# Nanobody recognition of the rice GSTU1 C-terminal domain

The target was the GST C-terminal domain of probable glutathione S-transferase GSTU1 from Oryza sativa subsp. indica.

Target sequence: AAYARATARFWADYVDRKLYDCGSRLWRLKGEPQAAAGREMAEILRTLEAELGDREFFGGGGGGRLGFVDVALVPFTAWFYSYERCGGFSVEEVAPRLAAWARRCGRIDSVAKHLPSPEKVYDF

Starting nanobody sequence: QLQLVESGGGLVQAGGSMRLSCAASGSIIDLAMGWHRQAPGKQRELVAAILNEFTLYDDSVKGRFTISRDNTKNTVYLQMNSLKVEDTAVYYCARLYYKDDEEEYWGQGTQVTVSS

The structures and binding effects below are predictions, not measurements, and may be mistaken.

## CDR2 and CDR3 against the target's helices

The first candidate, L96A/D100T, was strongly disfavored by the calculation. In the starting nanobody, Leu96 lay against the target's Thr7 and Phe10 and made a backbone hydrogen bond to its Trp11, while Asp100 paired backbones with target Gly59. The mutant could not be placed reliably. Lost hydrophobic contact was a plausible cause, though the two mutations were not separated.

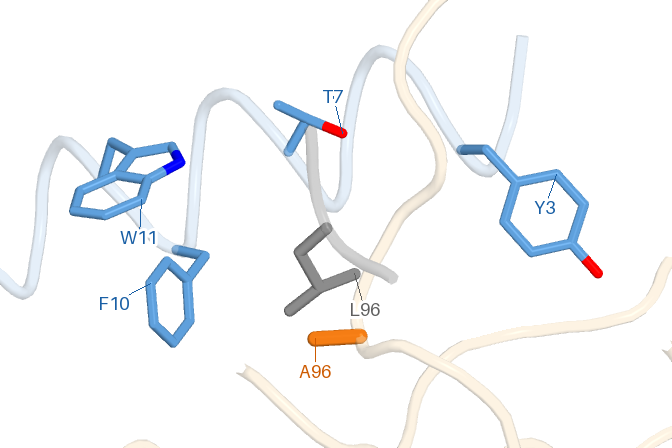
L96A near target Tyr3, Thr7, Phe10 and Trp11, with the old side chain in gray, the new one in orange and target residues in blue. Each close-up shows one of several predicted models, with close polar atoms joined by dashes; some don't hold up in repeat predictions, and the text doesn't count them.

I50W/L56D was predicted to destabilize the complex severely, so the starting sequence remained the working design. Ile50 had grazed target Phe10, and Leu56 had rested on target Asp13. No dependable pose emerged, but a bulky indole may have crowded CDR2, or the new carboxylate may have repelled Asp13.

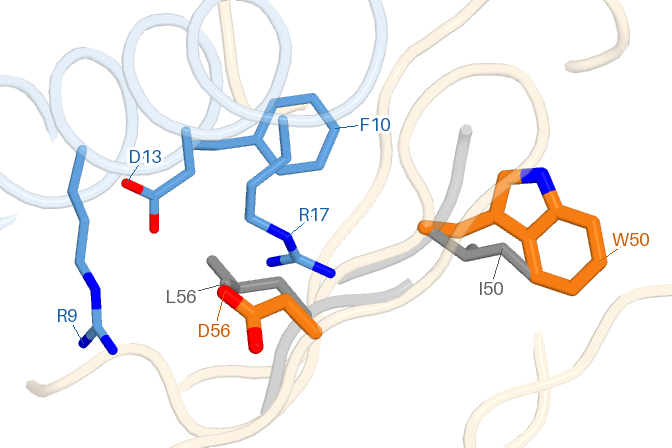
I50W/L56D laid onto the earlier pose, with target Arg9, Phe10, Asp13 and Arg17.

With E53D, predicted binding improved, and this candidate became the working design. Glu53 had formed a salt bridge with target Lys18 but also sat close to the like charge of target Glu40. The shorter aspartate kept the bridge without that neighbor, suggesting that it preserved an attraction while easing a repulsion.

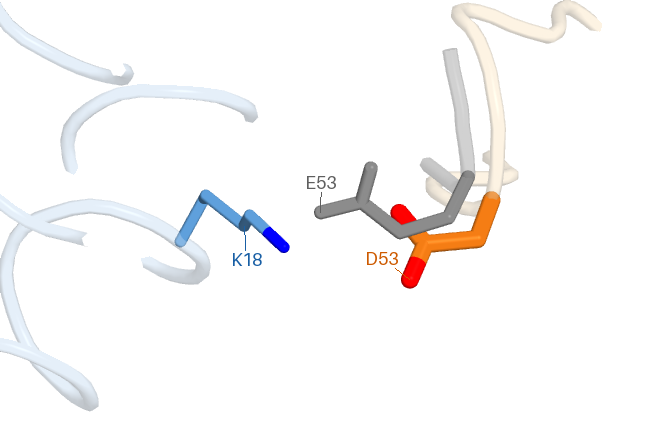
E53D beside target Lys18.

L96W/D100E greatly reduced predicted binding and was dropped. Leu96 had fitted against target Ala6, Thr7 and Phe10, whereas Asp100 now only brushed target Gly61. The mutant had no trustworthy pose. Together with the alanine result, this hinted at a space sized for leucine, although both candidates also altered binder position 100.

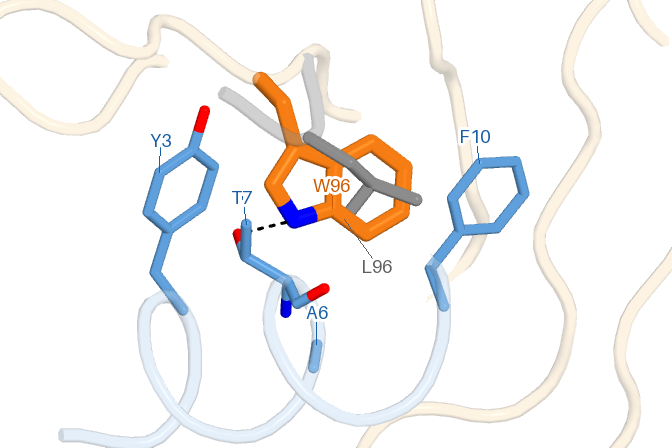
L96W among target Tyr3, Ala6, Thr7 and Phe10.

## CDR3 and the target's glycine-rich loop

The calculation favored Y98A, which was carried forward. Tyr98 had contacted target Ala4, Thr7 and Arg55; alanine instead settled against target Trp11, Glu51 and Val69, keeping a backbone hydrogen bond to Glu51 and adding one to Arg55. The binder's Arg95 also gained a salt bridge with Glu51. Removing the ring probably let CDR3 seat more closely.

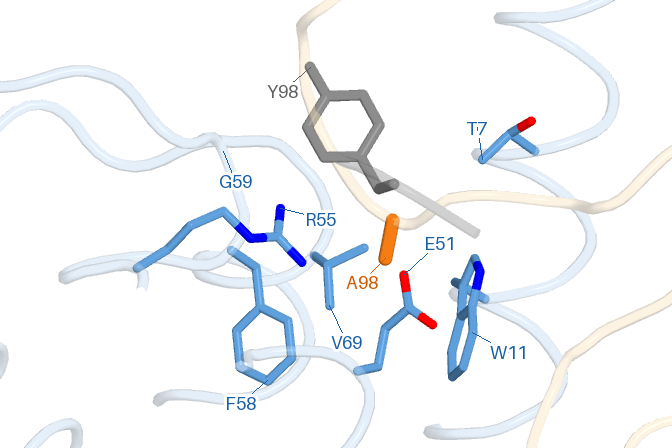
Y98A with target Thr7, Trp11, Glu51, Arg55 and Val69.

D30N/K99S was expected to enhance affinity, and both mutations entered the working design. Binder residue 30 only skimmed target Thr47 in either form. Ser99 kept the lysine's contact with target Arg55 and added hydrogen bonds to it and to the backbone of target Phe58. The binder's Asp101 and Glu102 now formed salt bridges with Arg55. Removing a positive charge beside that arginine may have helped, but neither mutation was tested alone.

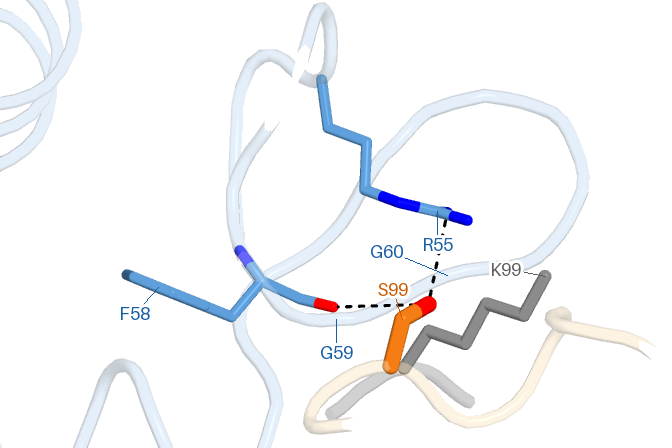
K99S beside target Arg55, Phe58, Gly59 and Gly60.

The modelled interaction grew stronger with T55Y/D100E, and the pair was kept. Tyr55, like the threonine before it, scarcely reached target Arg17. Asp100 had hydrogen-bonded to the backbone of target Gly60; Glu100 instead paired backbones with target Phe58, lay along Gly59 and Gly67, and bonded to the backbone of Phe68. A longer side chain may suit this glycine-rich target loop, whose main chain is accessible, though a contribution from Tyr55 could not be excluded.

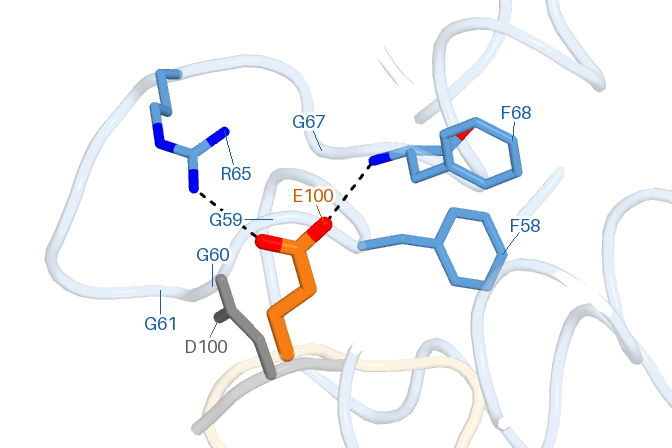
D100E against the target loop, including Phe58, Gly59, Gly60, Gly67 and Phe68.

Y97L was predicted to destabilize the complex greatly and was not retained. Tyr97 had made a backbone hydrogen bond to target Tyr3, while leucine made only glancing contacts with target Tyr3, Thr7, Trp11 and Glu51. The binder's Leu96 lost its contact with Thr7, and Ser99 its bond to Glu51. The tyrosine may therefore have held the surrounding CDR3 backbone in position.

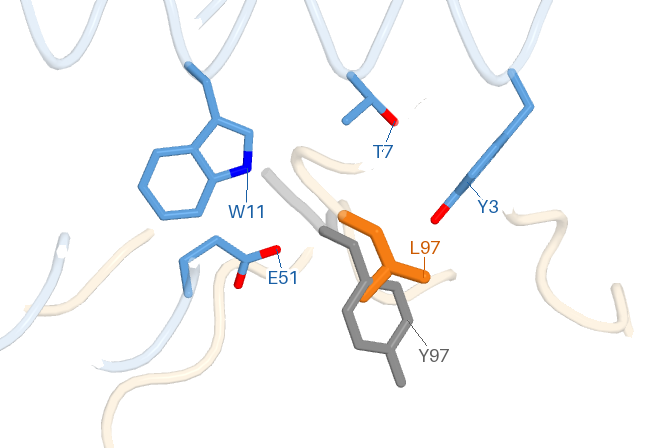
Y97L near target Tyr3, Thr7, Trp11 and Glu51.

## The aromatic patch and the loop's edge

A32H, in CDR1, sharply reduced predicted binding and was discarded. Ala32 had nestled against the rings of target Phe10 and Trp11. The histidine variant could not be positioned with confidence, but a space suited to a methyl group probably had little room for a polar ring.

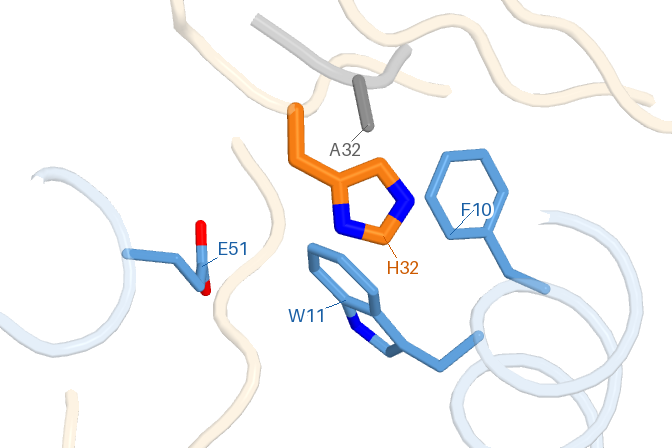
A32H beside target Phe10, Trp11 and Glu51.

D101Y weakened the modelled interaction, so the aspartate stayed. It had formed a salt bridge with target Arg55 and a hydrogen bond to the backbone of target Gly61. Tyrosine lay across target Gly59, Gly60 and Gly61 but made neither bond, and the binder's Glu100 lost its pairing with target Phe58. Surface contact apparently could not replace these polar interactions.

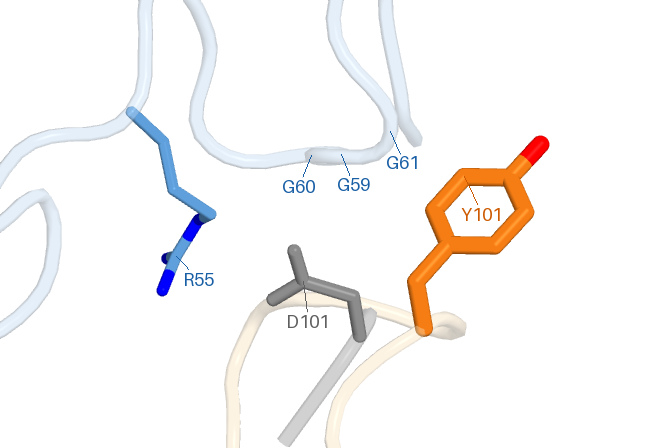
D101Y with target Arg55, Gly59, Gly60 and Gly61.

## CDR2 along the helical face

F54T/E104S was expected to reduce affinity substantially and was set aside. Phe54 had spanned target Phe10, Asp13, Tyr14, Arg17 and Lys18, of which threonine retained only Tyr14. Ser104 hardly reached target Tyr3, where the glutamate had rested, and the binder's Asp58 lost its salt bridge with target Arg9. Both mutations removed contact surface, so either could have contributed.

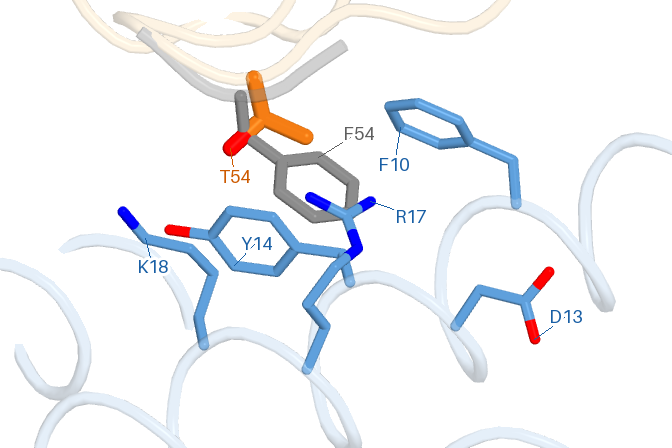
F54T facing target Phe10, Asp13, Tyr14, Arg17 and Lys18.

The single mutation F54D was strongly disfavored by the calculation. Aspartate formed salt bridges with target Arg17 and Lys18 but gave up target Phe10. Meanwhile, the binder's Asp53 lost its own bridge to Lys18, and Leu56 came away from target Arg9 and Asp13. Complementary charge seemed a poor substitute for a broad aromatic surface, and Phe54 remained.

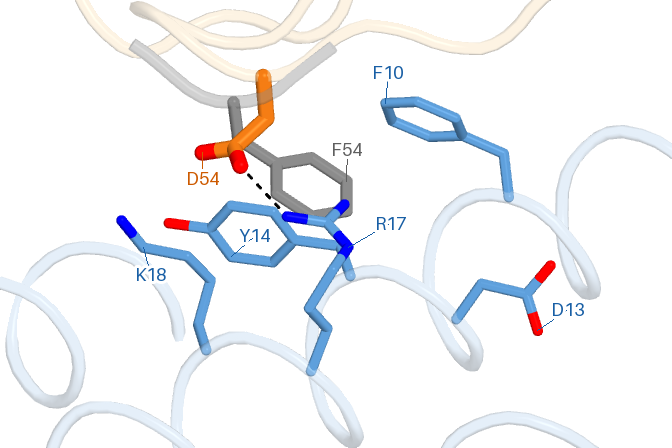
F54D facing target Phe10, Asp13, Tyr14, Arg17 and Lys18.

Y55F left predicted binding essentially unchanged, and the working design kept its tyrosine. Either ring made only marginal contact with target Arg17, so the hydroxyl appeared to contribute little.

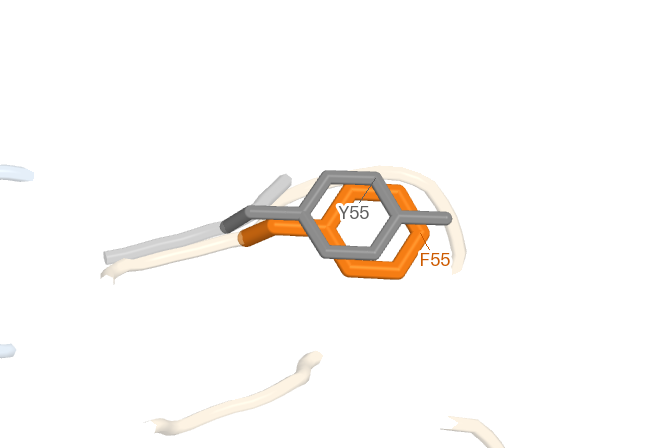
Y55F, with no target residue near enough to be drawn.

L51A/L56N reduced predicted binding and was not adopted. Leu51 had covered target Phe10, Trp11, Tyr14 and Thr47, whereas alanine reached only Phe10 and Tyr14. Asn56 still touched Phe10 and hydrogen-bonded to target Asp13, but lacked the leucine's contact with target Arg9. The salt bridge from binder Asp58 to Arg9 also disappeared. Thinner hydrophobic coverage was a likely cost.

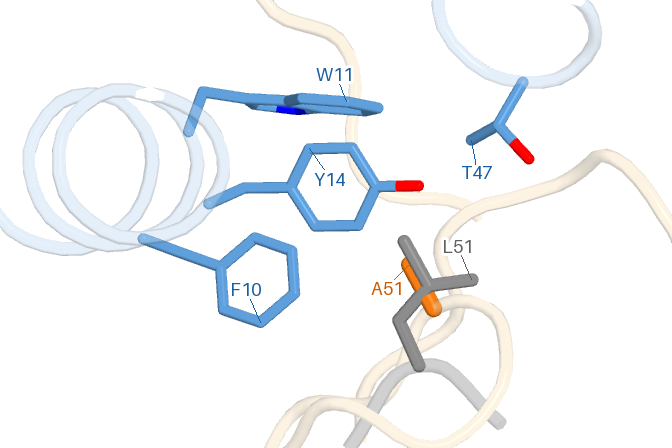
L51A from the double mutant, with target Phe10, Trp11, Tyr14 and Thr47.

With L51A alone, the modelled interaction became far weaker than in the working design, which kept Leu51. Its contacts with target Trp11 and Thr47 were again lost, and new hydrogen bonds from binder Asn52 to target Tyr14 and Thr47 evidently did not compensate. The milder loss in the double mutant suggested that Asn56 partly offset the alanine, for reasons the contacts left unclear.

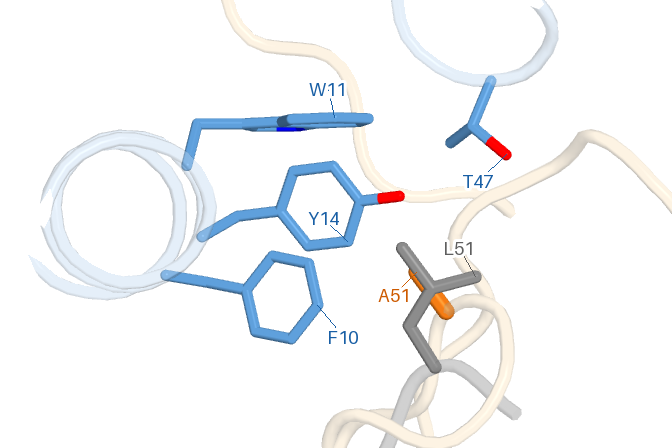
L51A alone, with target Phe10, Trp11, Tyr14 and Thr47.

## Around the target's Glu51 and the neighboring helix

S99E was predicted to destabilize the complex and was rejected. Ser99 had hydrogen-bonded to the backbone of target Glu51. Glutamate lost that bond and touched target Arg55 without forming a salt bridge. It also took over the backbone pairing with target Phe58 from the binder's Glu100, suggesting that the larger, charged residue shifted CDR3 along the target loop.

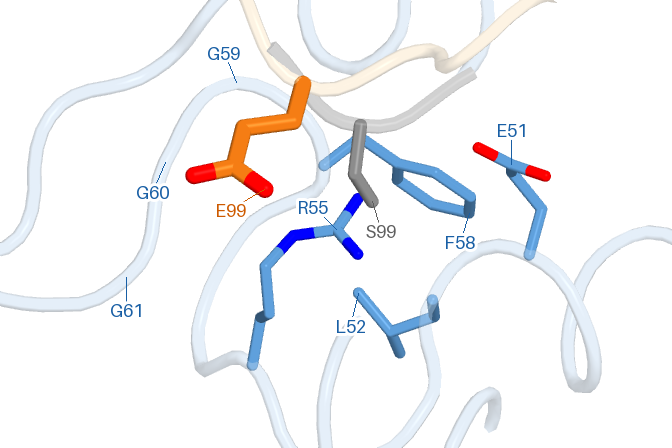
S99E near target Glu51, Arg55, Phe58 and Gly59.

The calculation heavily disfavored F54A/R95Q, and the working design was retained. The nanobody adopted a different pose, with Ala54 against target Phe10, Trp11 and Tyr14 and away from Arg17 and Lys18. Arg95 had supplied a salt bridge to target Glu51 and a backbone hydrogen bond to target Tyr3, but glutamine made no consistent contact. Losing either anchor could have caused the shift.

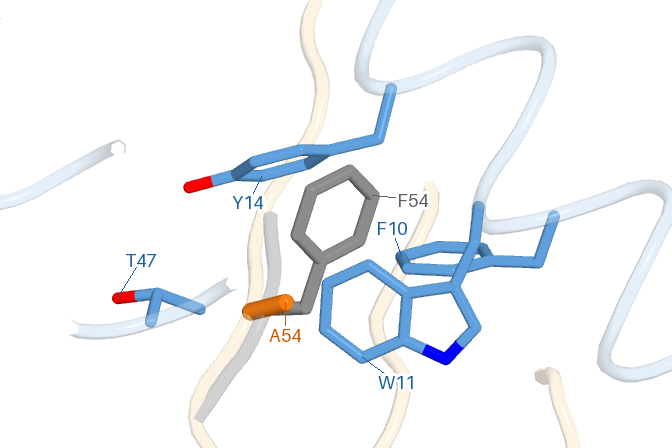
F54A with the old binder laid onto the new pose, beside target Phe10, Trp11, Tyr14 and Thr47.

## The interface as a whole

The best design overall was the one reached with T55Y/D100E, carrying D30N/E53D/T55Y/Y98A/K99S/D100E in all. Its predicted binding was greatly improved over the start, and its interface was modelled with confidence.

Final sequence: QLQLVESGGGLVQAGGSMRLSCAASGSIINLAMGWHRQAPGKQRELVAAILNDFYLYDDSVKGRFTISRDNTKNTVYLQMNSLKVEDTAVYYCARLYASEDEEEYWGQGTQVTVSS

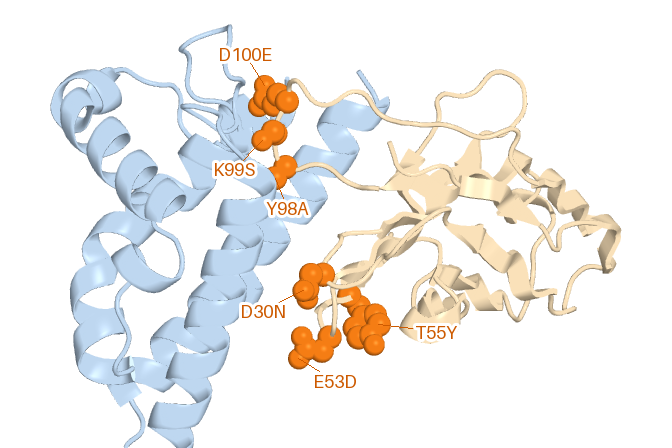
The final complex, with the target in pale blue, the binder in pale orange and side chains that differ from the start as orange spheres.

The predictions favored a closely fitted hydrophobic surface over the target's Phe10, Trp11 and Tyr14. On the binder, this meant a small Ala32, leucines at 51 and probably 56 and 96, and an aromatic Phe54, with Tyr97 apparently supporting CDR3. Salt bridges bordered this patch, joining binder Asp53, Asp58 and Arg95 to target Lys18, Arg9 and Glu51, respectively.

Toward the target's Arg55 and glycine-rich loop, the favored binder had a small Ala98, a small hydrogen-bonding Ser99 and acidic residues at 100 to 102, which engaged the arginine or the loop's backbone. Binder position 55 accepted tyrosine or phenylalanine equally. The calculations argued against bulk at 32, trimming Leu51, exchanging the ring at 54 for a small or charged group, leucine at 97, glutamate at 99 and tyrosine at 101. They also cautioned against adding a salt bridge or hydrogen bond at the expense of hydrophobic contact with the target's aromatic patch.